The target was a ketosteroid isomerase from Bacteroidota. Its binding site comprised a pocket lined with aromatic residues and a rim formed by helices and an exposed strand.

Target sequence: MKSNIETIKELYQDFSKGDTNAIKEKFAPDIEWIQMKGFPNGGHHIGFDAILKNVFQNFGDNWTSWAATIDEYVDAGESVFAIGRYKGTYAKTGKSMTSDFAHRYVLKNGKITKFTQYTDTKLVAEVME

Starting antibody Fv: VH: QVQLVQSGAEVKKPGSSVKVSCKASGGTLSMNLVSWVRQAPGQGLEYLGWILPSKGVTKYNEKFKGRVTITADKSTSTAYMELSSLRSEDTAVYYCARSLILFLSYNAFDYWGQGTMVTVSS VL: DVVMTQSPLSLPVTLGQPASISCRSSQSLDDDDGFTYLYWFQQRPGQSPRRLIYKVSNRDSGVPDRFSGSGSGTDFTLKISRVEAEDVGVYYCMQDLDLRATFGQGTKLEIK

Here is the predicted structure of the unmutated complex.
């Protein structure tokens, strides 16, 4: 049986490949995905279809470049934290930013039930104007 | 499965313009950055520019200095490339290619169209 | 513009033998986001280019494991551990550091 931290490492590989079926398989049906208030796609998104449309596609719709680099994984039992850095160029303004982040994943029975993004939203918001 | 289908071959005279279309099927073009690349006969690949169809943002290769215009129609999932003031050295196969951003990173040119031959001759 | 230089430009290989293609860039392709924006494409005769390797060393789905990419900074290599007849074609390296893609000249791989 895979550990929670192994599941999250695989999730980031699935994102890198663009393997949406593999990503969906790691999600609980009622997964809650929380983008930090003040981020362009900020708010709560429930279930894979909403997350794909409102979070994942939002990056493709609004950014001409985007990178989320994972520096460290922290095993916190039922939670896994991924600590890293964003870098991106906002499409409408052509402005670029970097911002540190923490991603918290909560898992039950090997499925992700909740995601929470923590980041410096001021650095992100400044490139949108 | 995403496919990019381009318009058919064209024969053009010097000084005229050509407009090539690239239609996405099996997916949504609005998630994607669409780039245009050309290949003259027996030659390598040359970048022309890109569009982000969701916002209409474009960037062009400065070599073409206003001769290239890239547009998109979100309702039909179609991108267009127009090259004006055609010269014989513009004879090439023109490709569209998609780039993808999902959550973690940008990834270039994961799907290519079949190519459109444009021949410029007097 | 970032200049991409491939060598060799012509690569005749005996079936079943290894092949190696070098690609050098005029500036580092390592970005401060932690990624390196170097890509490899295969173009079989009469076909559109197909991406083989993204970001230096990551094989695309459906690409045989006999293909591998390596390198960093300005120096990159594509290797084919065992050339097969279907590998005939032209191979291009490409950089896309600032959404201003430039390609190497291409390496034509042929079976001796």

Binder residues carry H: (heavy chain) or L: (light chain), and target residues have no prefix. Numbering is sequential along each chain. All structures and effects described here were computed, and no binding was measured.

At the start, CDR-H3 reached into the pocket, CDR-H2 lay against D61, N62 and T64, and aspartates in CDR-L1 faced K87. Each mutant was built on, and compared with, the best design so far, called the parent sequence.

## Mutant 1: L:L99Q

The binder bearing L:L99Q was predicted to stick to the target better than the parent sequence. In CDR-L3, the leucine had rested against T64, whereas glutamine hydrogen-bonded to that residue's backbone. An exposed strand offers polar groups that an amide can satisfy and a hydrocarbon cannot, which probably explained the gain. The edit was kept.

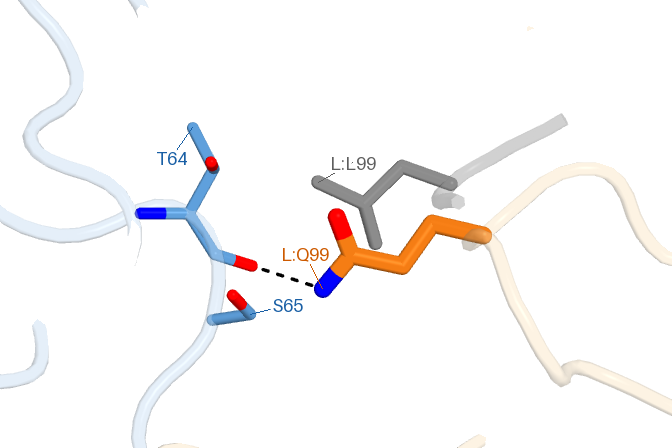
L:L99Q, with the old side chain in gray, the new one in orange, and target residues T64 and S65 in blue. These views use one predicted model apiece and draw its polar contacts as dashes; only those that persist from model to model count as bonds in the text.

## Mutant 2: L:Y37L

Benchmarked against the parent sequence, the L:Y37L mutant ranked lower for predicted binding. This CDR-L1 tyrosine had only grazed A67, and leucine made no lasting contact. Nearby, L:D32 lost its salt bridge to K87 and its backbone hydrogen bond to R85, although CDR-H3 gained contacts along F15 to K17. The tyrosine may have braced its own loop, and it was retained.

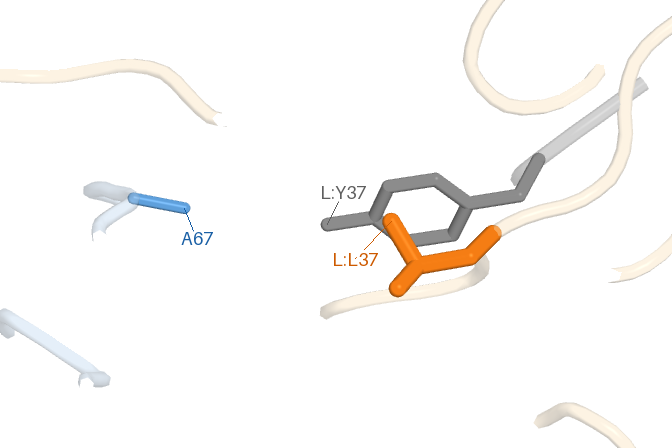
L:Y37L beside target residue A67.

## Mutant 3: H:L52G

In silico, H:L52G lowered the expected affinity. The CDR-H2 leucine had sat loosely against G60, D61, W63, T64 and A91. Glycine held none of these, and H:K55 lost its hydrogen bond and packing with N62. Removing the side chain plausibly left a gap and loosened the loop. The edit was dropped.

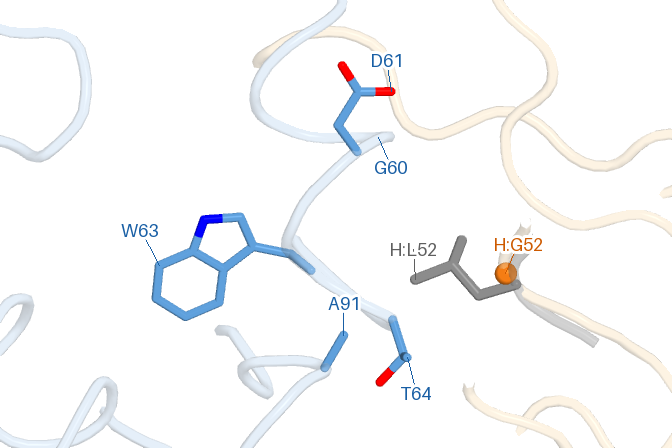
H:L52G with target residues G60, D61, W63, T64 and A91.

## Mutant 4: H:W50Q

When H:W50Q was made, predicted binding stayed about where it was. The CDR-H2 tryptophan had leaned on T64, while glutamine found no stable partner on the target. That packing apparently contributed little, despite the size of the ring. The parent sequence was left unchanged.

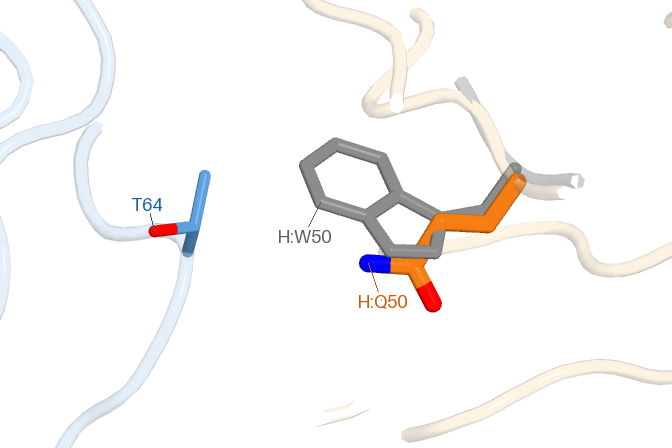
H:W50Q beside target residue T64.

## Mutant 5: L:Y37H

The modelled effect of L:Y37H on binding was detrimental. Histidine gave up the faint contact with A67, and CDR-H3 shifted: H:S105 gained contacts with S16 and W66, while H:L102 came away from F15. Leucine at L:37 had cost the same F15 packing, suggesting that tyrosine helped position CDR-H3 in a way neither smaller residue could. The edit was discarded.

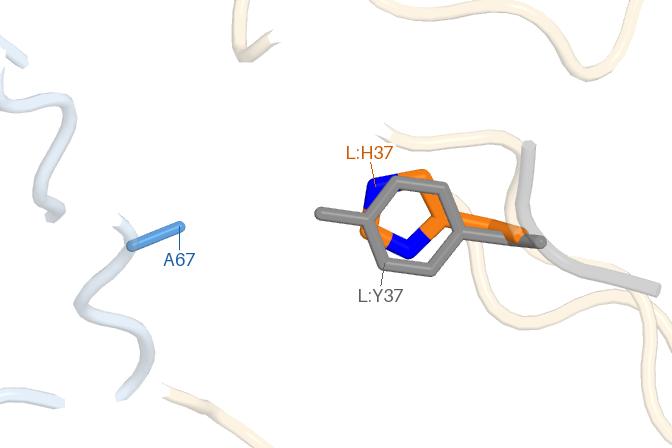
L:Y37H near target residue A67.

## Mutant 6: H:L52I

By prediction, H:L52I left the binder holding the target far less tightly. Isoleucine brushed the same residues as leucine, H:K55 stopped packing against N62, and H:S30 gained a hydrogen bond to Q57. These small changes did not explain so large a drop, though branching next to the backbone may have strained the loop. Leucine stayed.

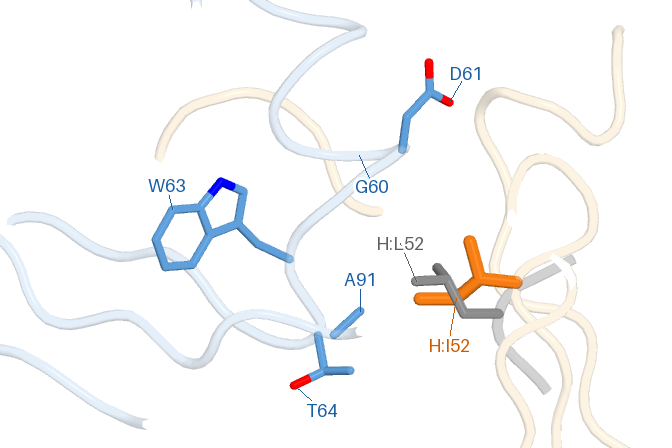
H:L52I among target residues G60, D61, W63, T64 and A91.

## Mutant 7: H:S54Y

The binder bearing H:S54Y was expected to stick about as well as the parent sequence. Tyrosine preserved the packing of CDR-H2 against D61 but lacked serine's hydrogen bond to its backbone. H:S30 and H:M31 picked up contacts, while H:I101 and H:F103 shed some around the pocket. Gains and losses seemed to cancel, and the edit was not adopted.

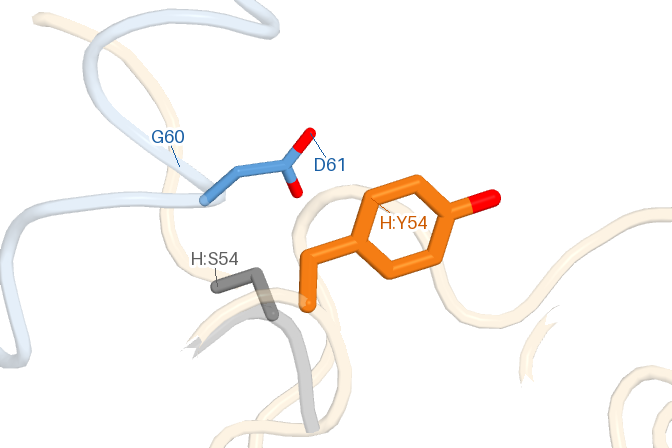
H:S54Y with target residues G60 and D61.

## Mutant 8: H:Y106L

Set against the parent sequence, the H:Y106L mutant ranked about equally for computed binding. This CDR-H3 position hydrogen-bonded to W66 backbone to backbone, with either side chain in place. Main-chain pairing often tolerates substitution, which likely explained the tie. The edit was not carried forward.

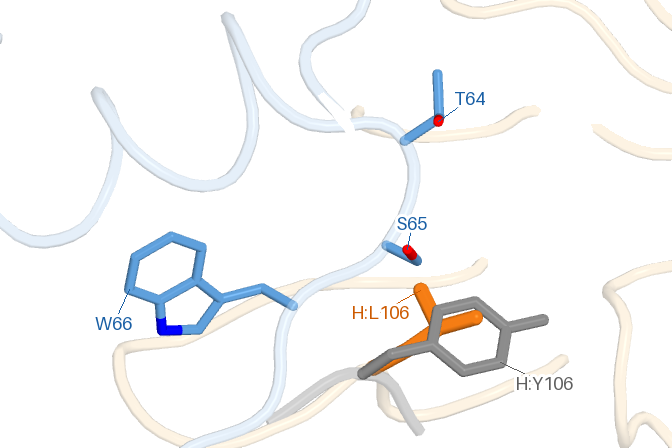
H:Y106L alongside target residues T64, S65 and W66.

## Mutant 9: H:K55R

In silico, H:K55R raised the predicted affinity. The CDR-H2 lysine had hydrogen-bonded to N62 and packed against it. Arginine kept that bond, added one to the backbone of D61, and lay against A91. Its broad guanidinium group donates hydrogen bonds in several directions, which probably suited the end of this helix. The edit joined L:L99Q in the parent sequence.

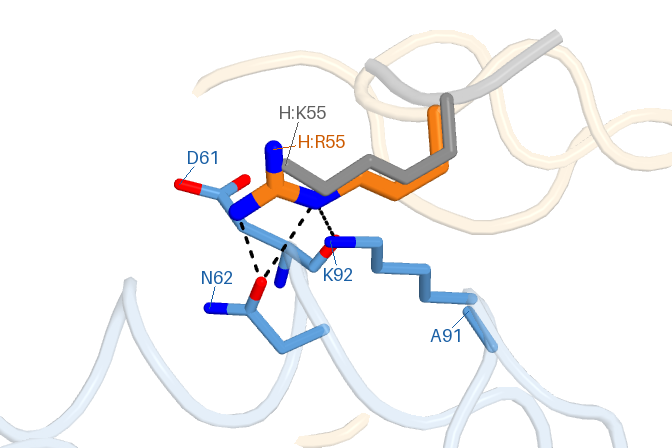
H:K55R with target residues D61, N62, A91 and K92.

## Mutant 10: L:Q99Y

When L:Q99Y was made, modelled binding went down sharply. Tyrosine pressed against S65 but lost glutamine's hydrogen bond to the T64 backbone, and H:I101 lost its packing with W63. Together with the earlier leucine, this suggested that the spot rewarded a well-placed polar group over bulk. Glutamine remained.

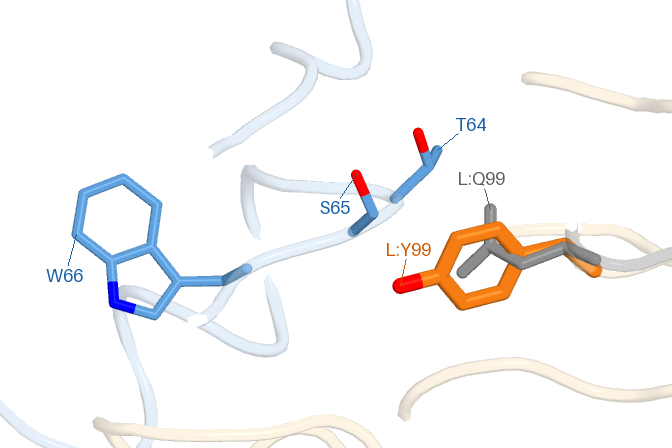
L:Q99Y next to target residues T64, S65 and W66.

## Mutant 11: H:L52H

The computed effect of H:L52H on binding was favorable. Where leucine had only skimmed the surface, histidine hydrogen-bonded to the backbones of G60 and W63 and packed against D61 and T64. H:S54 moved its hydrogen bond from the backbone of D61 to the side chain, and H:L102 left G18. A flat, polar ring could apparently both fill this space and satisfy its backbone groups, unlike glycine, leucine or isoleucine. The edit was kept.

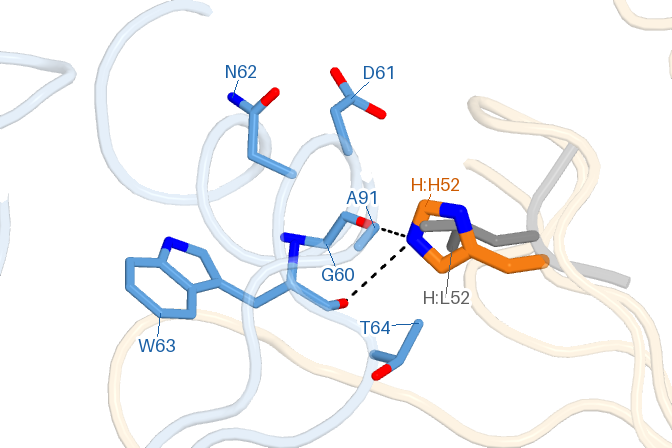
H:L52H amid target residues G60 to T64 and A91.

## Mutant 12: L:D32E

L:D32E was predicted to leave the binder attached far less tightly. The backbone hydrogen bond from CDR-L1 to R85 survived, but the salt bridge to K87 did not. H:I101 also lost packing with S65 and W66, and H:N32 with G60. Glutamate carries the same charge as aspartate, so its extra methylene presumably misplaced the carboxylate. The edit was rejected.

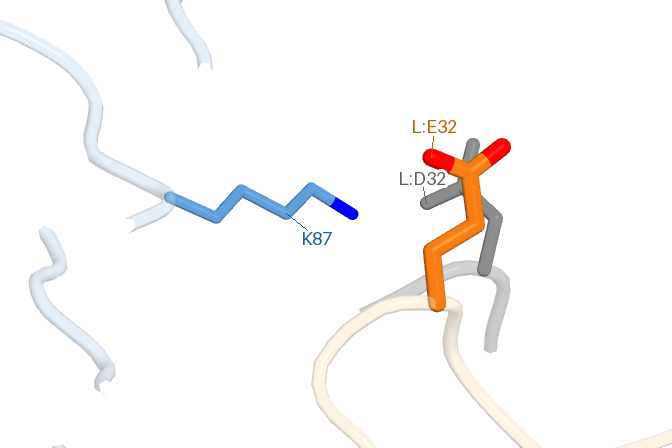
L:D32E beside target residue K87.

## Mutant 13: L:S61D

As modelled, the binder bearing L:S61D stuck about as well as the parent sequence. The CDR-L2 serine had scarcely reached K17 and D19. Aspartate packed against K17 and formed a salt bridge with it, but also sat close to the negative D19. Repulsion may have offset attraction, and serine was retained.

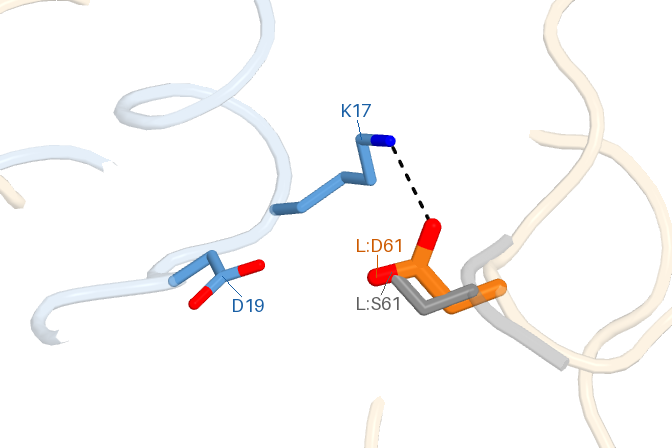
L:S61D with target residues K17 and D19.

## Mutant 14: L:D31Y

Compared with the parent sequence, the L:D31Y mutant ranked far lower for predicted binding. In CDR-L1, a salt bridge to K87 gave way to a hydrogen bond and packing. CDR-H3 also rearranged, losing packing with W66, F15 and W33 as H:F103 moved toward target residues G18, I23 and L52. The lost charge, the disturbed pocket or both could have been responsible. The edit was dropped.

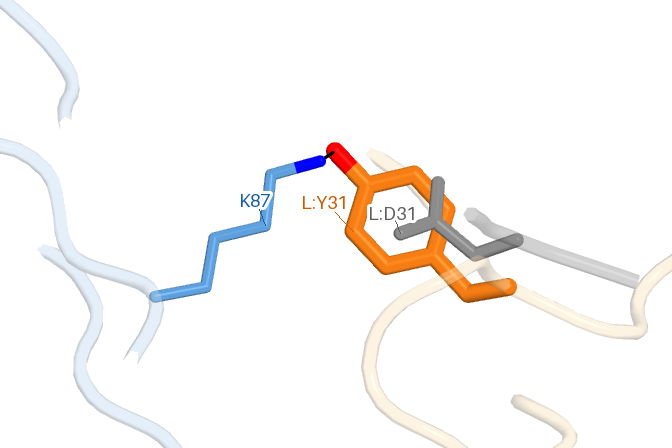
L:D31Y near target residue K87.

## The resulting design

The best design carried H:L52H + H:K55R + L:L99Q. It ranked far above the starting Fv for predicted binding, and its interface was modelled with confidence.

Final sequence: VH: QVQLVQSGAEVKKPGSSVKVSCKASGGTLSMNLVSWVRQAPGQGLEYLGWIHPSRGVTKYNEKFKGRVTITADKSTSTAYMELSSLRSEDTAVYYCARSLILFLSYNAFDYWGQGTMVTVSS VL: DVVMTQSPLSLPVTLGQPASISCRSSQSLDDDDGFTYLYWFQQRPGQSPRRLIYKVSNRDSGVPDRFSGSGSGTDFTLKISRVEAEDVGVYYCMQDLDQRATFGQGTKLEIK

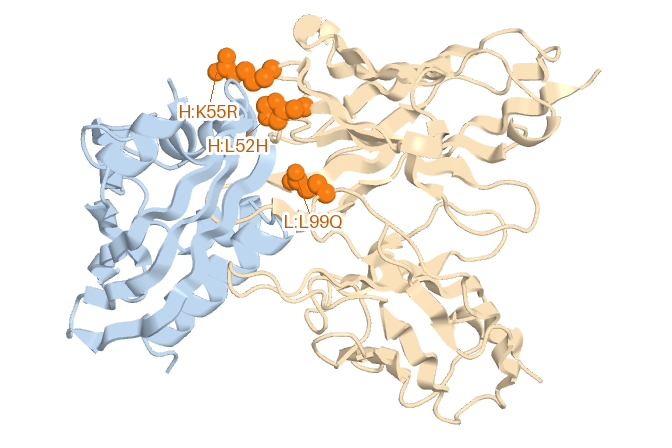
The final complex, with the target in pale blue, the binder in pale orange, and side chains that differ from the start as orange spheres.

## What the target favored

The predictions favored a hydrophobic core with a precisely fitted polar rim. H:I101 through H:L104 formed the core, with H:F103 among F15, W33, F56, F59 and F115, while the loop's backbone paired with W66 and A68. These positions were never edited, so their role was inferred from contacts alone.

On the rim, every predicted gain came with new hydrogen bonding to the target's backbone between G60 and T64, from histidine at H:52, arginine at H:55 and glutamine at L:99. The predictions also favored keeping the short, acidic aspartates at L:31 and L:32 opposite K87, and tyrosine at L:37 despite its slight contact.

The edits to avoid were glycine or isoleucine at H:52, tyrosine at L:31 or L:99, the longer acid at L:32, and leucine or histidine at L:37. Those tried at H:50, H:54, H:106 and L:61 made little predicted difference, even when one added a salt bridge.